The target is a TlpA disulfide reductase family protein from Brachymonas denitrificans.

Target sequence: MTSPRKNPAAAPTRRGWLGWAAAAAGLGAAGLAAWRFGAGPSVPQPPADWWSQRLAPPQGDGTVALSTFRGKPLVLNFWATWCPPCIRELPLLDAFYQQHRQNGLQMLGIAVDQPEAVTRFLRQRPLDFPVLLAGDAGMGLALPLGNNRNALPFSVLFNADGEALEHRLGEIDQNTLARWAGMVQLAKS

Starting nanobody, numbered sequentially along the chain, as is the target: QVQLQESGGGLVQAGGSLRLSCAASGRIGRIYLMGWYRQAPGKERELVATINSDGNTYYADSVRGRFTIARDNAKNTVYLQMNSLNPEDTAVYYCNAYIMDTPENEVLAYWGQGTQVTVSS

Predicted structure:
């Protein structure tokens, strides 16, 4: 399931495009198929080895492979404790996670921050969704997902197959999350 | 519209000191994190030190104890005091800053042009 593309503005009258109908049938069949099935990319897809990356949780030993979060719809959120718009959206993200986790939603926070700062923050303001640490250099994980401005916050919606469906640079809002729930059919029941 | 200007680089003997400065100017929202990266010839850019708006600092292991980062919020300026320099510190040093962009829904990274530091043995 991927998304949209071209259509040049046609002449405003329906009558003026009779030749368009015939040409559009030929070009339109291939073009409409591509458009309707999203043959053109709407958001960057992670490279093949992106899911094999491993990140540490704020507490405990060892690392967690990002591939652990495939198989279900995923909202991925890059954030930092020093980033106020990141902090402002956390309650909204946490509420969204709680609303949809029993319908299969996964959520993962990737902190672009130092472990001690994240651990201290989470002790004071716990989140129900897991957080993993990418360190200050962790914006490199966001770049292949379309964050070419190194912006925070940055959120990505993945379907169960690990395909990126949409991303959001900057603070996310309720309307975007509601749309994302619909795109992966979380709004049932 | 936002510009970061580094200064203070140059040539210094091993064991010596330099102080780098980086001033942010232009249409500036609030600065949440400032820092220094460096890039030696043939190597990738690496983090050296950061300081957030609360004054919390981080240092790469290779510079901890020798380098000190500090900031002056009134001047939107960050400093890197580099002591006990050795030839392996030779690099172009880049300032960066994470600044609230307009509209106030994201924080963006801005980078300076870089300043050369050369440590002779």

Every structure and every effect on binding we discuss is computed, not measured in a laboratory.

## Ala109Leu

We begin in the binder's CDR3, where predicted engagement of the target intensifies with Ala109Leu. Alanine already rests against the target's Asn150. Leucine keeps that contact and adds a hydrogen bond between the two backbones. A leucine side chain cannot make that bond itself, so it presumably helps the loop settle into a position that allows it. This variant becomes the parent sequence, the best design so far.

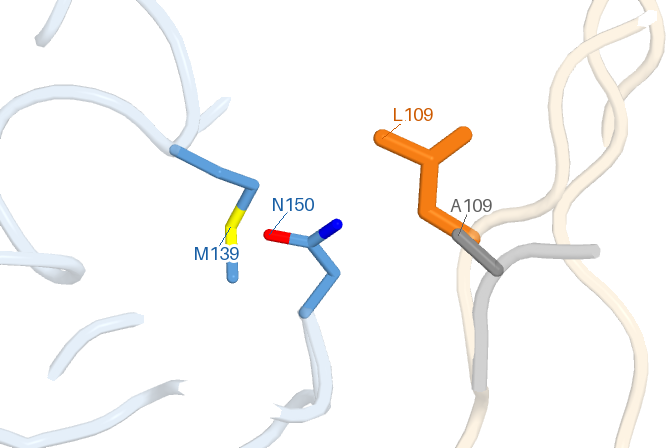
Ala109Leu beside target Met139 and Asn150, with the old side chain in gray, the new one in orange and the target's residues in blue. Each close-up shows one of several predicted models, with close polar atoms joined by dashes; a bond that most other predictions lack is treated as absent in the text.

## Leu108Ile

From what the model says, Leu108Ile, one step back along CDR3, likely enhances binding. Leucine lies against the target's Arg149 and Ala151, whereas isoleucine touches only Ala151. Losing a contact does not explain a gain, though isoleucine's branch near the backbone may favor an extended loop. We carry this replacement forward.

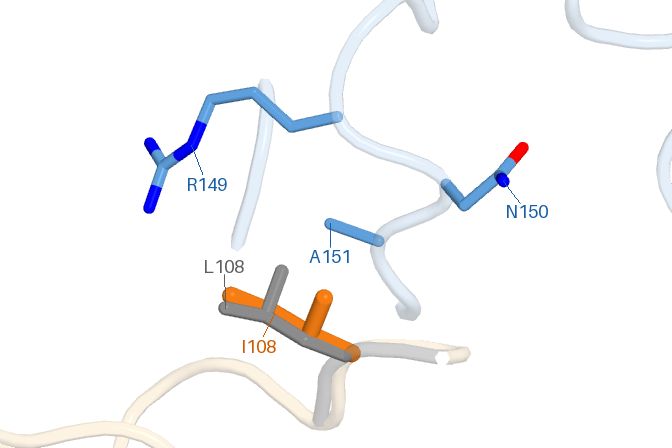
Leu108Ile with target Arg149, Asn150 and Ala151.

## Val107Met

Val107Met, when placed in the parent sequence's CDR3, shifts predicted binding unfavorably. Valine sits against the target's Cys83 and Pro85 and forms a backbone hydrogen bond with Leu152. Methionine keeps all of this and also packs against Trp82 and Leu152. Elsewhere, binder Tyr98 gains contact with Leu152, but binder Leu109 loses a contact it makes in the parent sequence with target Met139. The longer side chain may be disturbing its neighbors' fit. Valine stays.

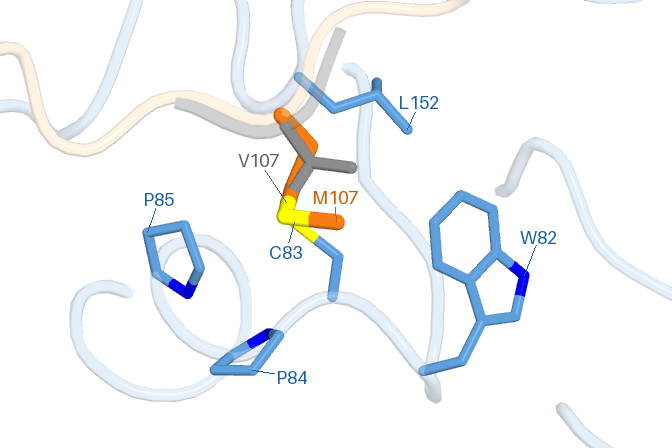
Val107Met with target Trp82, Cys83, Pro84, Pro85 and Leu152.

## Tyr98Glu

With Tyr98Glu in CDR3, the binder is expected to bind far less tightly. Tyrosine packs against the target's Trp82. With glutamate, the model cannot place the binder reliably, so we have no new contacts to read. Plausibly, a charged group is a poor substitute for an aromatic ring beside tryptophan. We keep tyrosine.

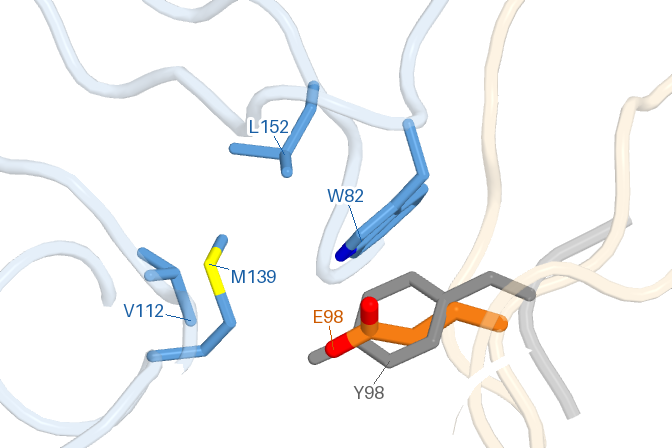
Tyr98Glu with target Trp82, Val112, Met139 and Leu152.

## Leu109Ile

Modelled engagement of the target wanes sharply with Leu109Ile. In the parent sequence, this CDR3 leucine touches target Met139 and shares a backbone hydrogen bond with Asn150. The isoleucine variant yields no trustworthy arrangement of the complex. These two side chains are isomers, so we can suspect that shape matters here, beyond hydrophobicity alone. Leucine remains.

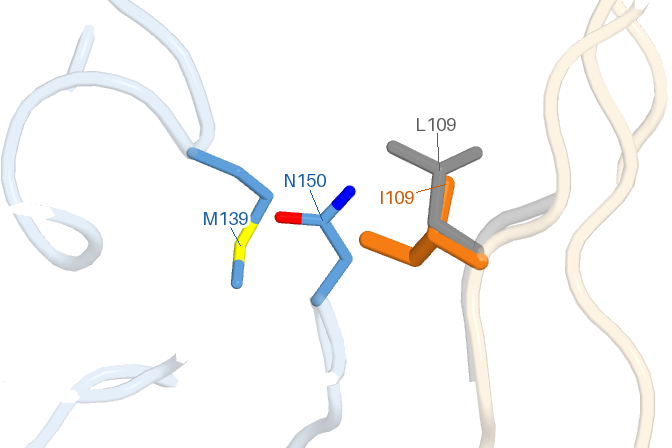
Leu109Ile with target Met139 and Asn150.

## Asn105Val

The model suggests that Asn105Val, also in CDR3, likely diminishes binding. Both residues make the same backbone hydrogen bond with the target's Glu171, so the contacts leave the loss unexplained. Perhaps a small polar side chain suits this part of the loop better than a branched, nonpolar one. The parent sequence is unchanged.

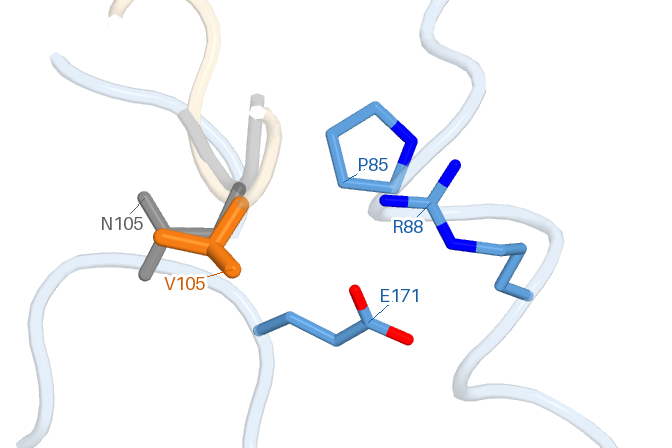
Asn105Val with target Pro85, Arg88 and Glu171.

## Tyr98Asn

Placing Tyr98Asn in the parent sequence moves predicted binding far in the unfavorable direction. Asparagine still touches target Trp82, and binder Leu109 even picks up a backbone hydrogen bond to Asn150. But a small amide offers much less surface than a ring. Taken with the glutamate variant, this suggests that CDR3 needs a broad aromatic face here, and that merely reaching Trp82 is not enough. Tyrosine is retained.

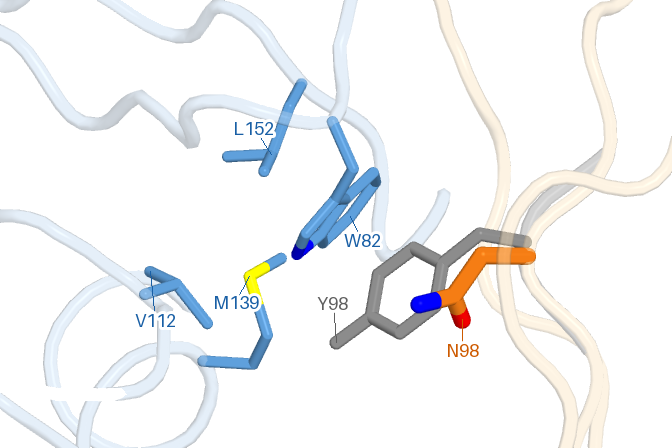
Tyr98Asn with target Trp82, Val112, Met139 and Leu152.

## Tyr58Pro

We turn to CDR2, where with Tyr58Pro the binder is expected to bind about as tightly as before. Tyrosine leans on the target's Gln114, and so does proline. Since such different side chains fare alike, the aromatic ring seems to contribute little at this spot. We do not adopt the replacement.

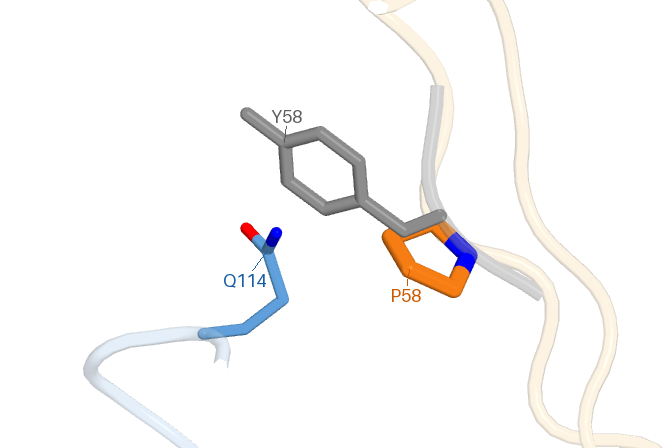
Tyr58Pro with target Gln114.

## Leu33Lys

Computed engagement of the target intensifies greatly with Leu33Lys, in CDR1. Leucine packs against the target's Trp82. Lysine preserves that contact and adds a salt bridge to Asp136, while the binder's framework residue Tyr37 gains a hydrogen bond to the backbone of that same aspartate. Lysine appears to do two jobs: its hydrocarbon stem can lie along the tryptophan while its positive tip meets the acid. This is our new parent sequence.

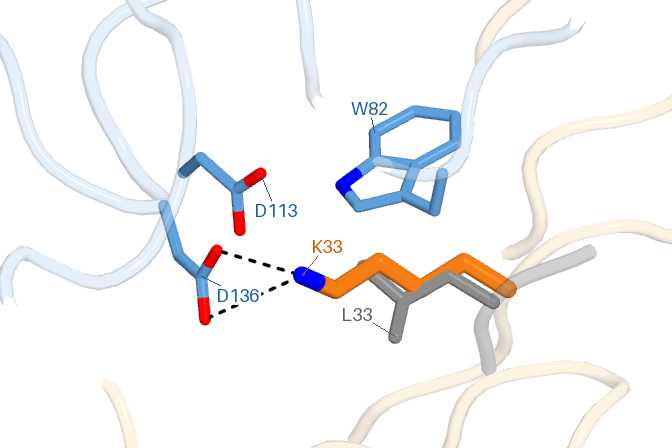
Leu33Lys with target Trp82, Asp113 and Asp136.

## Tyr98Phe

According to the model, Tyr98Phe likely has little effect on binding. In the current parent sequence, this CDR3 tyrosine packs against both Trp82 and Met139 of the target, and phenylalanine does the same. We infer that the ring does the work and the hydroxyl is dispensable. With no clear gain, tyrosine stays.

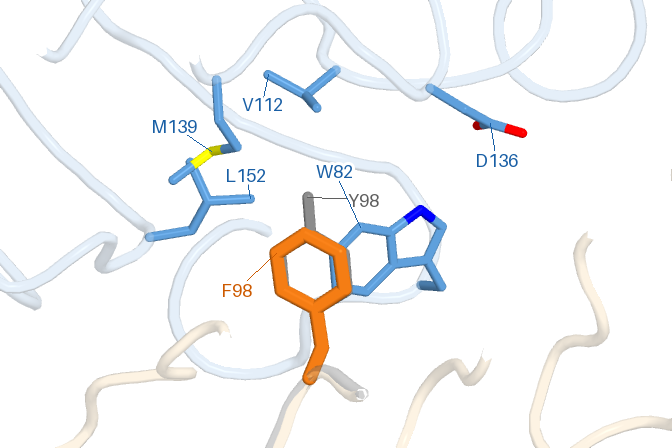
Tyr98Phe with target Trp82, Val112, Asp136, Met139 and Leu152.

## Leu109Phe

Leu109Phe, introduced into the parent sequence, gives a large unfavorable shift in predicted binding. Phenylalanine keeps the backbone hydrogen bond with target Asn150 but loses leucine's contact with Met139. Binder Tyr37 also loses its hydrogen bond to the backbone of Asp136. Alanine, isoleucine and phenylalanine have all fared worse than leucine here, which points to a site selective for both size and shape. We keep leucine.

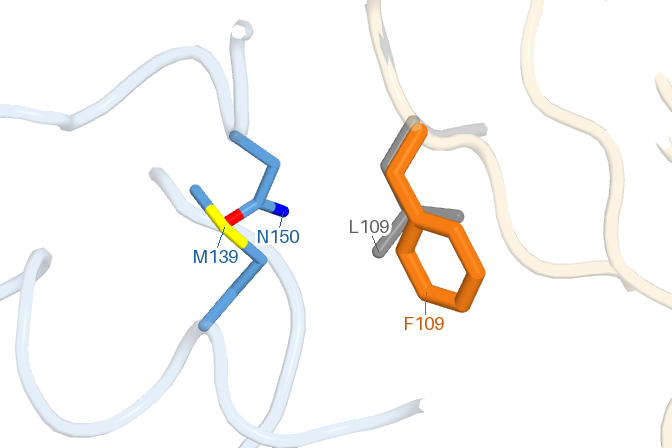
Leu109Phe with target Met139 and Asn150.

## Lys33Ala

With Lys33Ala, we expect the binder to bind much less tightly. Alanine still touches target Trp82, but the salt bridge to Asp136 disappears. Binder Tyr37 now merely rests against Asp136 instead of hydrogen bonding to it, and a new contact between binder Tyr98 and target Leu152 does not make up the difference. Leucine and alanine both reach Trp82, so lysine's advantage probably comes from the charge pair and the accompanying Tyr37 bond. Lysine remains.

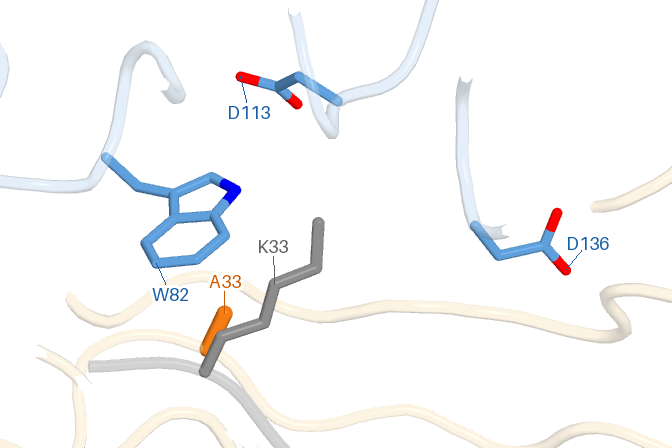
Lys33Ala with target Trp82, Asp113 and Asp136.

## Tyr58Asn

Back in CDR2, predicted engagement of the target strengthens with Tyr58Asn. Asparagine keeps the contact with target Gln114 and adds a hydrogen bond to Asp136, which neither tyrosine nor proline makes. The binder also shifts on the target: its Lys33 now packs against Asp136, framework Leu47 against Ala137, and CDR3 Met100 against Pro84. The gain may reflect the new bond, the new seating or both. This variant becomes the parent sequence.

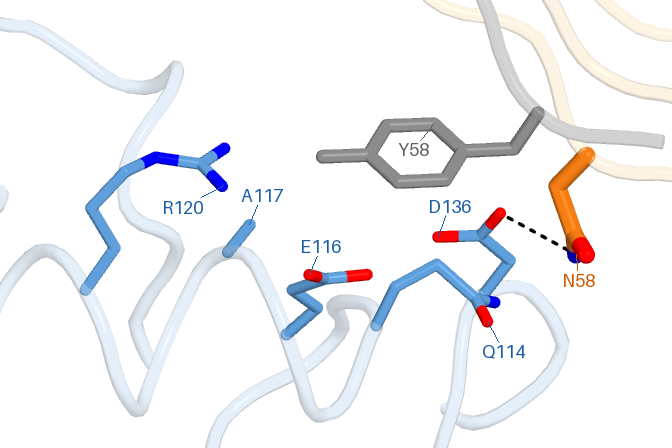
Tyr58Asn with target Gln114, Glu116, Ala117, Arg120 and Asp136.

## Asn105Asp

From what the model says, Asn105Asp likely leaves binding about the same. The backbone hydrogen bond with target Glu171 persists, and the added negative charge carries no evident penalty despite that acidic neighbor. This fits a position that binds through its main chain and accepts either small polar residue more readily than valine. Asparagine stays.

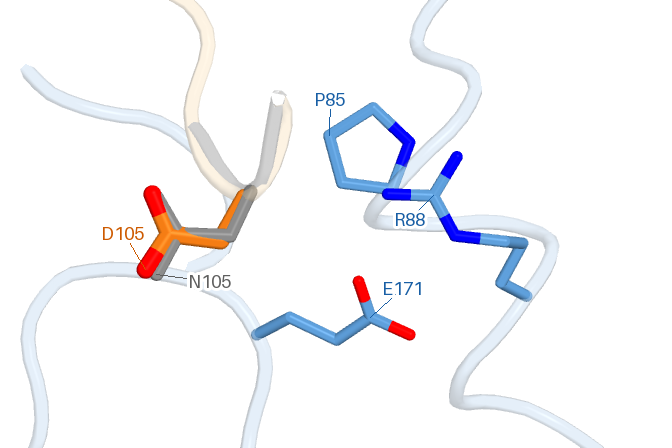
Asn105Asp with target Pro85, Arg88 and Glu171.

## Val107Ala

Val107Ala, when placed in the parent sequence, shifts modelled binding unfavorably. Alanine holds the backbone hydrogen bond with target Leu152 but gives up valine's packing against Cys83 and Pro85. The binder moves, and although its Asn105 gains a hydrogen bond to Glu171, its Lys33 stops packing against Asp136 and its Tyr37 loses hold of both Asp136 and Ala137. Alanine seems too small and methionine too long, so we keep valine.

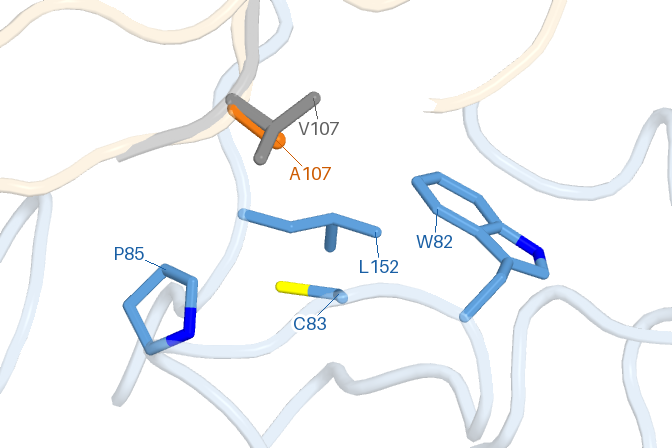
Val107Ala with target Trp82, Cys83, Pro85 and Leu152.

## Tyr98Phe alongside Asn58

With Tyr98Phe, now in a parent sequence carrying Asn58, the binder is expected to bind about as tightly. Either ring packs against target Trp82 and Met139. So even after the binder has shifted, the hydroxyl appears to add little. Tyrosine is retained.

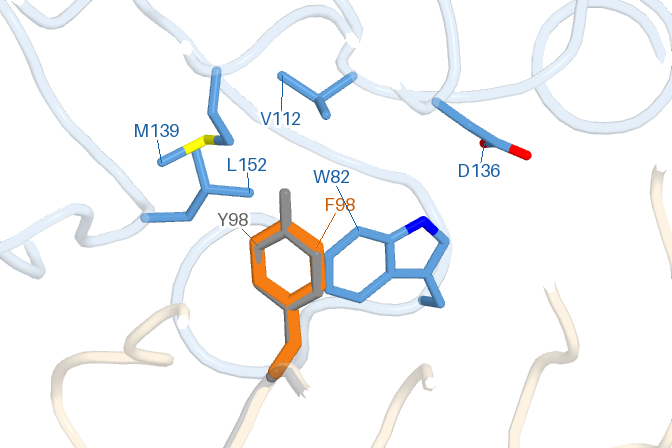
Tyr98Phe with target Trp82, Val112, Asp136, Met139 and Leu152.

## What this target wants

Our best design combines Leu33Lys, Tyr58Asn, Leu108Ile and Ala109Leu. It is predicted to bind far better than the starting nanobody, and its interface is modelled with confidence.

Final sequence: QVQLQESGGGLVQAGGSLRLSCAASGRIGRIYKMGWYRQAPGKERELVATINSDGNTNYADSVRGRFTIARDNAKNTVYLQMNSLNPEDTAVYYCNAYIMDTPENEVILYWGQGTQVTVSS

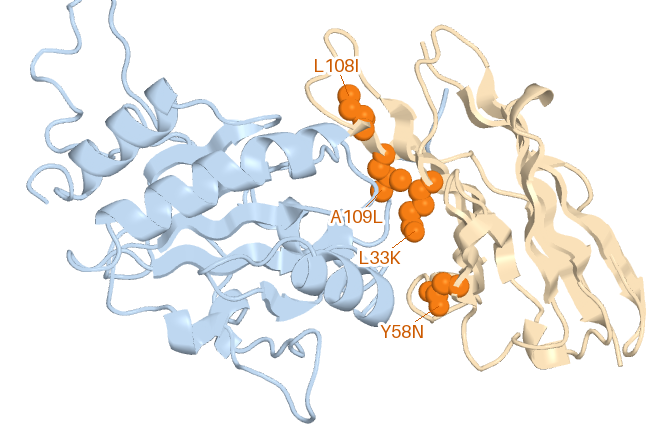
The whole final complex, with the target in pale blue, the binder in pale orange and the side chains that differ from the start as orange spheres.

The predictions favor, first, polar partners around the target's Asp136. Binder Lys33 supplies the salt bridge, Asn58 and Thr50 hydrogen bond to the aspartate, and Tyr37 bonds to its backbone.

Second, they favor well-fitted nonpolar side chains against the target's Trp82, Cys83, Pro85 and Met139. That means an aromatic ring at binder position 98, either tyrosine or phenylalanine, along with valine at 107 and leucine at 109. Isoleucine is preferred to leucine at 108, for reasons the contacts do not reveal.

Third, the favored design lays CDR3 along the target's backbone, with binder positions 105, 107 and 109 bonding to Glu171, Leu152 and Asn150. Position 105 does equally well with asparagine or aspartate. Binder Tyr32, Met100, Glu104 and Glu106 also make contacts, including a salt bridge from Glu106 to target Arg149, but no variant tests them.

The predictions argue most strongly against losing the lysine at 33, putting glutamate or asparagine at 98, or using isoleucine or phenylalanine at 109. They also discourage valine at 105 and methionine or alanine at 107. On this surface, they favor matching shape and charge over simply adding bulk or contacts.